Designing a helical minibinder against a DUF306 protein

The target is a DUF306 domain-containing protein from an unclassified Ignavibacteriota bacterium, and the sequence used may be just one domain of it.

Target sequence: MKRVLLIIISTLLLASCSENIDQSFSASGDNPMWNLSISKEKDVRFSMKGMDKEIVYNMGDEKYTESLHKHQEGNTLLEFNILERECHNYTKEKTETFQVIIRLNGDKFLGCGQFRD

The starting binder has 63 residues and meets the target with two helices.

Starting sequence: SVQEFLDRWSRTVQPKIHEFNQLIAQAEREGSPEARARLAELYRQQRELRDGYVRAVDRAMAQ

Co-folded model of the target and the binder:
């Protein structure tokens, strides 16, 4: 009984760590303007001024904060970090809770993000 | 330390990136040949700042 209970608790903790975040995430930056969104269903949308088309894909159930995520789409490698760190959004004149780094074929871009309902 | 550098982000790097954004927007509105020359230099300076900061973050995340 006690060992079965410990296994159940450990399993629940692992499942909680791997469960989808029940919020959408939104981030943006400037020069060029870019936007990143991750839906509750883990659909990723990335756009940048000057790109011919939006990058759209599903990233699955992996944790996406405090880690590097990569996605190859044709000749485009999109990478991003979403780091829990205070980030002042000067365009919105507010402090957001995430610093976001975008890499697009090695070119680097910075911005802020936050979870939305 | 790396944490001190990252804490400096909101105090130094973000305001400077914002300043570049404002200057870029101003030059874009102006549209003159002189403004176009300024745009190229502004983008170059912003890119260098951006790249330097991201390299420092990458080092911090490798710890």

The target's site is a stretch of strands bearing nonpolar Leu83, Ile101 and Leu110, polar Gln99, and basic Arg103 and Lys108. Adjoining loops supply Asp30, Asn31, Arg85 and Tyr90.

All structures and effects here come from comparing computer-predicted complexes, not from measurement. Each round mutates the working design, meaning the best binder so far, and is judged against it. Mutated positions always belong to the binder.

Q: Is His18Val predicted to compromise binding relative to the starting design?

A: Yes, predicted binding weakens. His18, on the first helix, rests against target Tyr90, and a short, branched valine probably cannot reach that ring as well. The variant has no reliable pose, so its contacts are unknown.

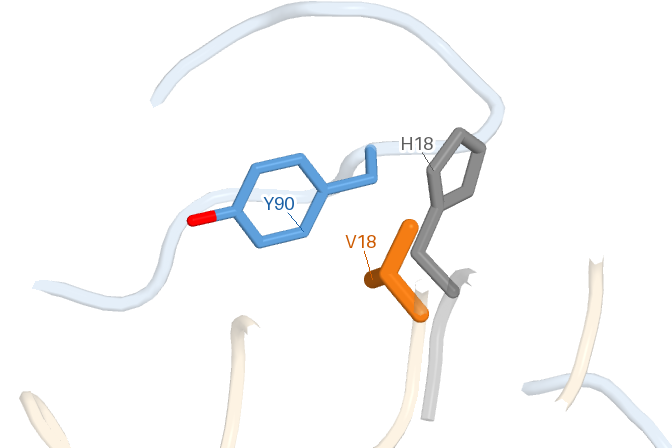
His18Val beside target Tyr90, with the old side chain gray, the new one orange and the target blue. Only one of the repeated predictions is pictured each time, with dashes for its possible hydrogen bonds; only those that persist from model to model count as bonds in the text.

Q: How does the Arg50Met+Asp51Leu+Tyr53Trp variant bind in the model, compared with the working design?

A: It is predicted to bind far more weakly. On the second helix, Arg50 hydrogen-bonds to the backbone of target Lys108 and lies along target residues 108 to 110, while Asp51 grazes that lysine. Tyr53 bonds to target Gln99 and covers target Leu110. The replacements strip away charges and a hydroxyl, but no dependable pose emerges, and the blame cannot be divided.

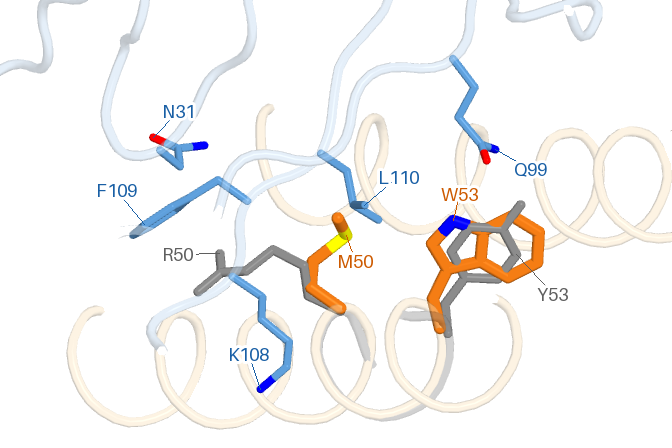
Arg50Met and Tyr53Trp on the earlier pose, near target Gln99, Lys108, Phe109 and Leu110.

Q: Would you call Tyr53Glu a predicted gain or loss for binding?

A: Seemingly a large loss. Tyrosine offers a hydroxyl to target Gln99 and a ring to target Leu110. Glutamate would put a charge beside that leucine, which may explain why the model cannot place the binder with confidence.

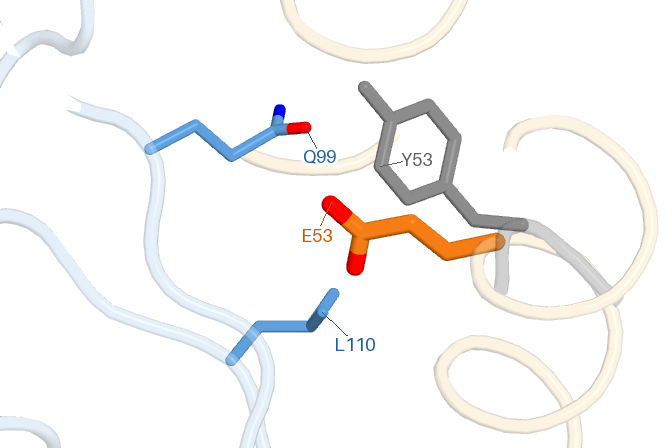
Tyr53Glu on the earlier pose, near target Gln99 and Leu110.

Q: Does Tyr53His compromise predicted binding?

A: Yes, though less severely than glutamate, and again the pose is uncertain. Histidine keeps a ring but is probably too short to serve both target Gln99 and target Leu110.

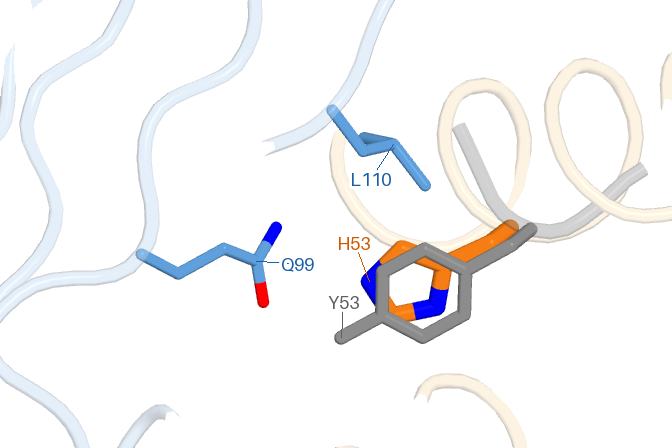
Tyr53His beside target Gln99 and Leu110.

Q: Describe how the Arg50Tyr variant is expected to bind.

A: It is expected to bind about as the working design does, and is not kept. Tyrosine gives up arginine's bond to the backbone of target Lys108 but still lies against target Lys108, Phe109 and Leu110. Binder Asp51 gains a salt bridge to that lysine, perhaps offsetting the loss.

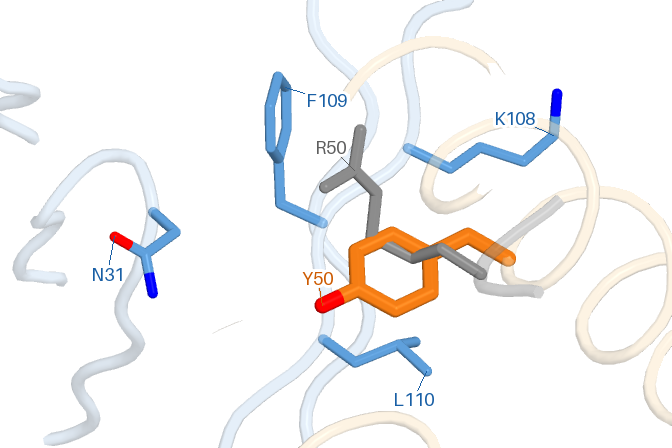
Arg50Tyr beside target Asn31, Lys108, Phe109 and Leu110.

Q: Is Leu6Tyr+Ile24Gln+Asp58Ala a gain or a loss in the predictions?

A: Seemingly a heavy loss. On the first helix, Leu6 leans on target Arg85 and Ile24 brushes target Asn31. On the second, Asp58 forms a salt bridge with target Arg103, which alanine cannot do. With no trustworthy pose, any of the three could be responsible.

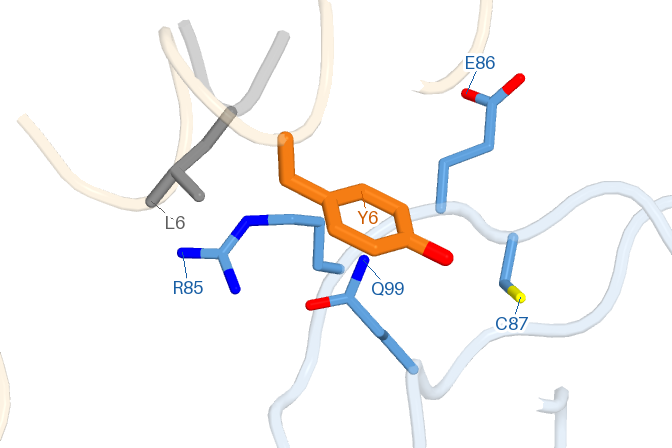
Leu6Tyr on the earlier pose, near target Arg85, Glu86, Cys87 and Gln99.

Q: Is Asp58Tyr expected to compromise binding?

A: No, it roughly matches the working design in prediction, so aspartate stays. The salt bridge to target Arg103 goes, but tyrosine stacks against that arginine and both touches and hydrogen-bonds to target Asn81. Binder Asp51 also settles against target Lys108. The new contacts apparently compensate for the charge pair.

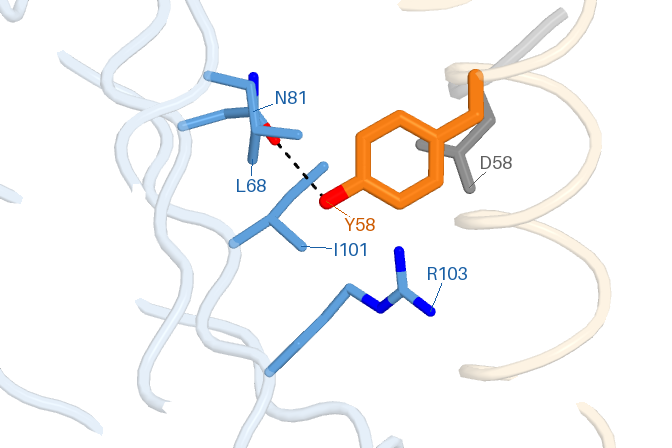
Asp58Tyr beside target Asn81, Ile101 and Arg103.

Q: How does the Ile17Glu variant compare in modelled binding?

A: It is predicted to bind far more tightly and becomes the working design. Ile17, on the first helix, only skims target Leu110, and glutamate only skims that leucine and target Asp30. The notable changes lie elsewhere. Binder Arg50 gains hydrogen bonds to the backbone of target Asp30 and Asn31, and binder Asp51 pairs with target Lys108, although binder Asn21 loses its bond to target Asn31. The glutamate's negative charge may help position Arg50 against the loop.

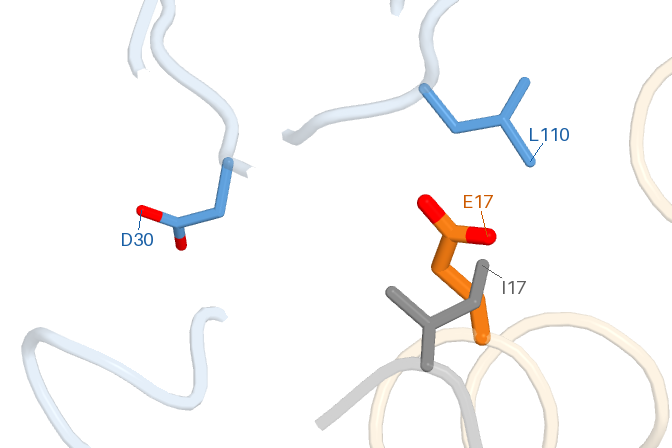
Ile17Glu beside target Asp30 and Leu110.

Q: Would you judge Glu17Tyr+Tyr43Ile+Asp51Glu a computed gain or loss?

A: Seemingly a large loss. Tyr17 makes fuller contact with target Leu110, and Glu51 keeps the salt bridge to target Lys108 while nestling against it. However, position 43, on the second helix, loses its light touch on target Asn31, and binder Arg50 lets go of the backbone of target Asp30 and Asn31. This fits a supporting role for Glu17, without isolating it.

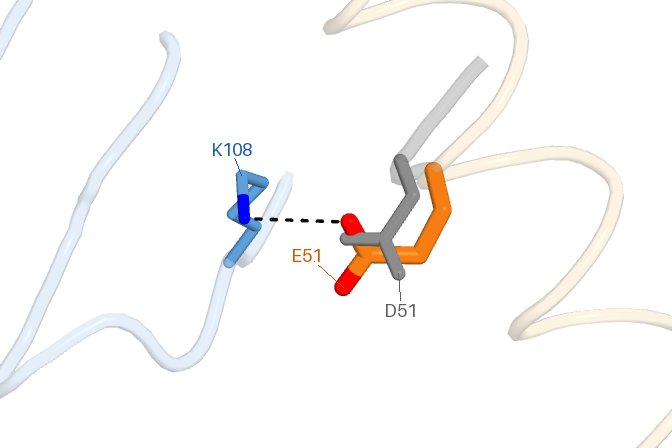
Asp51Glu beside target Lys108.

Q: Does Asp58Val compromise binding in the model?

A: Yes, predicted binding falls sharply and the pose becomes unreliable. Valine cannot form the salt bridge to target Arg103, and it presumably lacks the reach and polar tip that let tyrosine compensate.

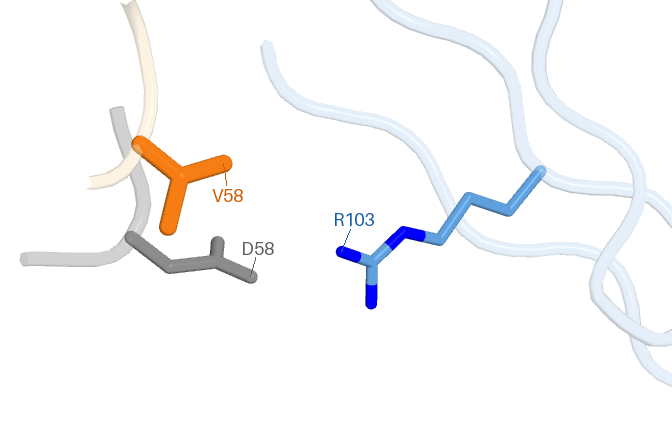
Asp58Val beside target Arg103.

Q: Describe the predicted binding of Ile24Leu+Asp51Asn+Asp58Leu.

A: It is expected to bind much more weakly, with no settled pose. Ile24 now sits against target Asn31, while Asp51 and Asp58 pair with target Lys108 and Arg103. Removing both acids from this basic patch is a plausible cause, though a contribution from Leu24 cannot be excluded.

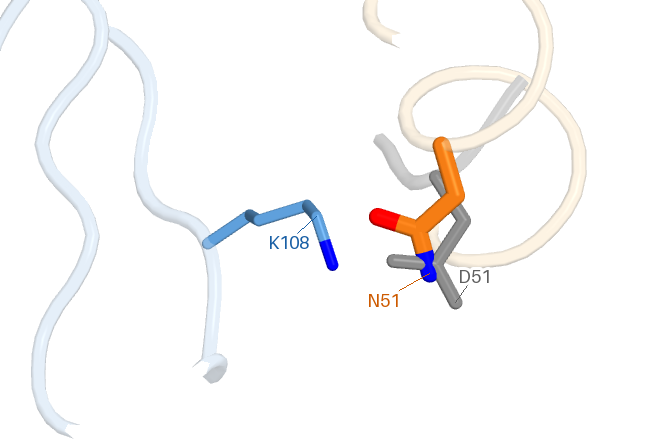
Asp51Asn on the earlier pose, near target Lys108.

Q: Is Val54Thr a gain or a loss for predicted binding?

A: Seemingly neither, so valine stays. Val54, on the second helix, fits against target Ile101 and Lys108. Threonine, similar in shape but more polar, keeps the lysine contact and loses the isoleucine at little apparent cost.

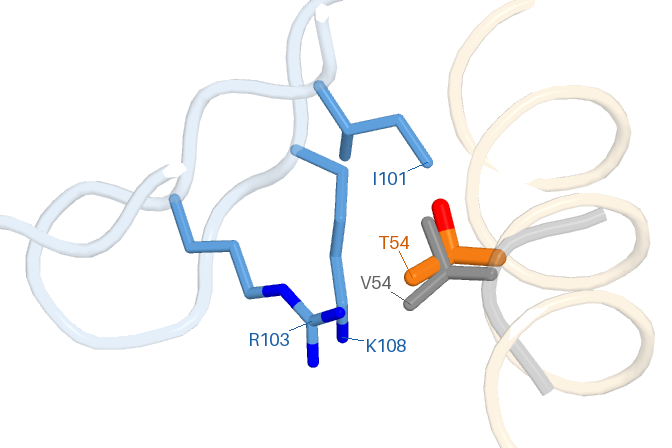
Val54Thr beside target Ile101, Arg103 and Lys108.

Q: Is Ala40Arg predicted to compromise binding?

A: No, predicted binding is about level, and the mutation is not adopted. Neither side chain at this second-helix position makes lasting contact with the target, which likely explains the indifference.

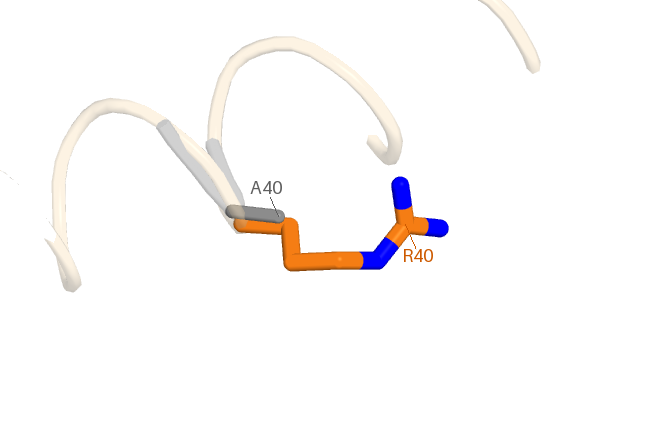
Ala40Arg, with no target residue close enough to draw.

Q: How is the His18Gln+Val54Ile+Met61Leu variant expected to bind?

A: Far more weakly than the working design, by prediction. Gln18 still meets target Tyr90, and Ile54 adds target Leu110 to valine's contacts. Near the end of the second helix, Leu61 keeps target Leu83 but loses methionine's reach to target Glu66 and Ser67. Binder Arg50 also slips off target Lys108. Such modest changes do not clearly explain so large a drop.

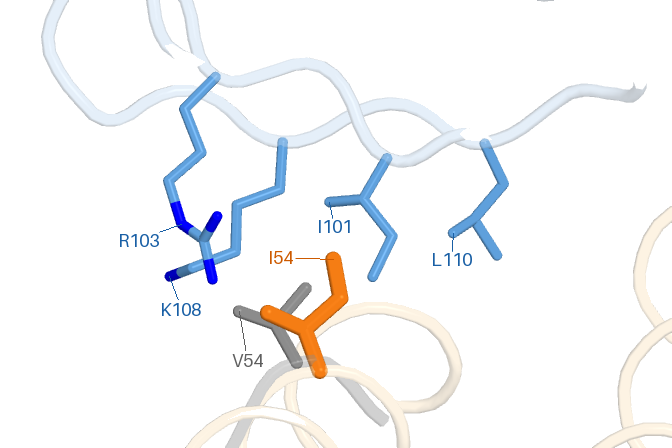
Val54Ile beside target Ile101, Arg103, Lys108 and Leu110.

Q: Would you call Leu6Phe+Glu17Arg+Gln46Thr a modelled gain or loss?

A: Seemingly a major loss, and the binder has no convincing placement. Phenylalanine adds bulk where Leu6 meets target Arg85, and threonine shortens second-helix Gln46, which bonds to target Asn31. Arg17 reverses the charge thought to steady binder Arg50, making it a suspect, though an unproven one.

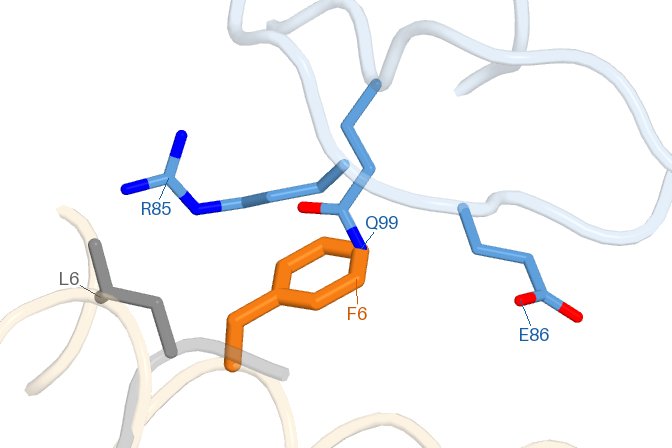
Leu6Phe on the earlier pose, near target Arg85, Glu86 and Gln99.

Q: Does Val13Asn+Ile24Lys+Tyr43Trp compromise computed binding?

A: Yes, it is predicted to do so severely. Position 13, on the first helix, loses its faint contact with target Leu110. Lys24 and Trp43 both press on target Asn31, yet binder Gln46 loses its bond to that residue, and binder Arg50 loses its bonds to the backbone of target Asp30 and Asn31. The larger side chains may crowd the loop.

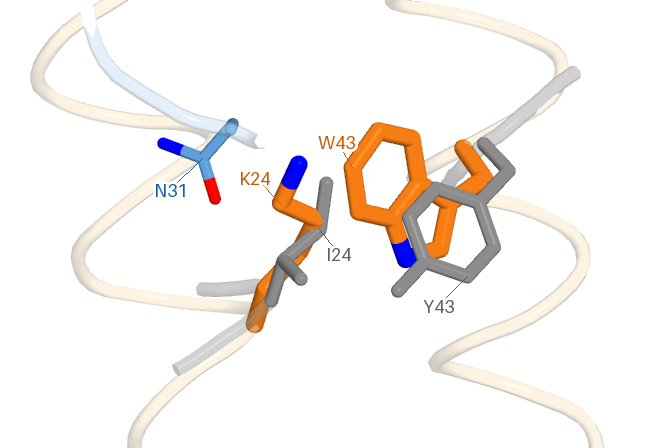
Ile24Lys and Tyr43Trp beside target Asn31.

Q: Describe how Glu17Lys+Tyr43Arg+Tyr53Trp binds in the model.

A: It is predicted to bind far more weakly, without a credible pose. Positive charges replace Glu17 and Tyr43, which border the target's Asp30 and Asn31 loop, and might repel binder Arg50. Tryptophan removes the Tyr53 hydroxyl that engages target Gln99 and adds bulk over target Ile101 and Leu110. These effects cannot be separated.

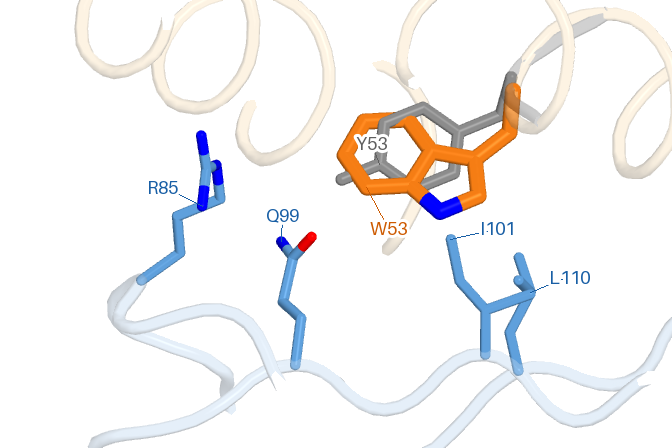
Tyr53Trp on the earlier pose, near target Arg85, Gln99, Ile101 and Leu110.

Q: Is Pro15Ala+Phe20Tyr+Gln46Leu a predicted gain or loss?

A: Seemingly a gain, and it becomes the working design. On the first helix, Ala15 grazes target Tyr90 as proline did, and position 20 still has no lasting target contact. Leu46 gives up glutamine's bond to target Asn31, but binder Asn21 regains its own and binder Tyr43 closes in on that residue. Binder Glu17 settles onto target Leu110, while binder Leu6 leaves target Arg85 and binder Arg50 leaves target Lys108. Removing proline may regularize the helix, but no single mutation can be credited.

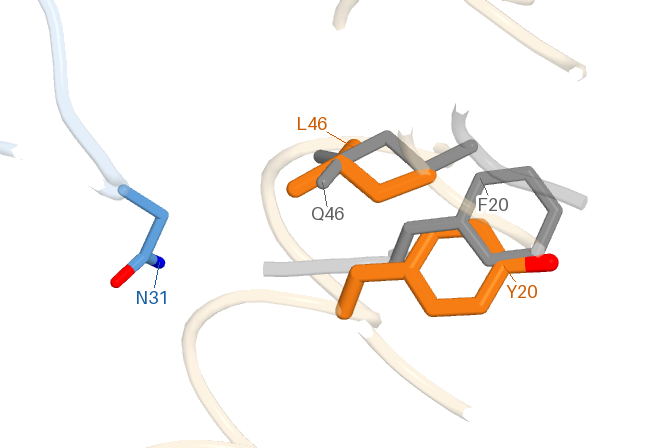
Gln46Leu and Phe20Tyr, shown with target Asn31.

The best design overall carries Pro15Ala+Ile17Glu+Phe20Tyr+Gln46Leu. It has a confidently modelled interface and is predicted to bind far better than the start.

Final sequence: SVQEFLDRWSRTVQAKEHEYNQLIAQAEREGSPEARARLAELYRQLRELRDGYVRAVDRAMAQ

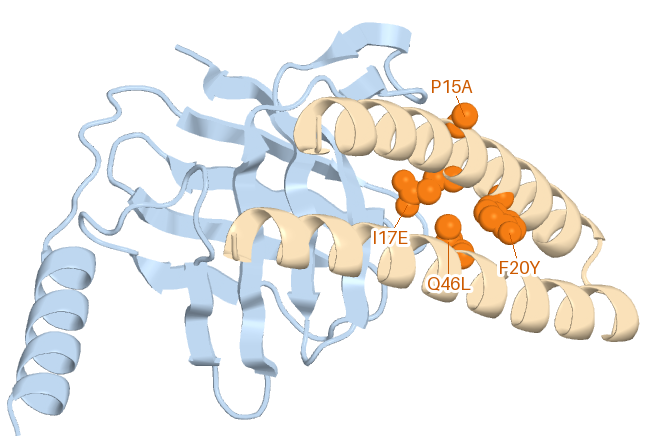
The final complex, with the target pale blue, the binder pale orange and the changed side chains as orange spheres.

The predictions favor a binder that covers the target's strands and holds the neighboring loops with polar groups. Binder Tyr53 is central, offering a ring to target Leu110 and hydrogen bonds to target Gln99 and Arg85. Binder Val54, Val57 and Met61 supply nonpolar cover for target Ile101 and Leu83, with threonine tolerated at 54. Acids at binder positions 51 and 58 suit target Lys108 and Arg103, although tyrosine can serve at 58.

At the target's Asp30 and Asn31 loop, the predictions favor glutamate at binder position 17 together with Arg50 bonding to the backbone, and binder Asn21, Ile24 and Tyr43 around target Asn31. Along the first helix, binder Gln3 and Asp7 engage target Arg85, binder Gln14 bonds to the backbone of target His88, and binder His18 meets target Tyr90.

The predictions argue against replacing binder Tyr53 or putting valine at binder position 18 or 58. Less certainly, since the evidence comes from combined mutations, they also disfavor a positive charge at binder position 17 and extra bulk at both 24 and 43.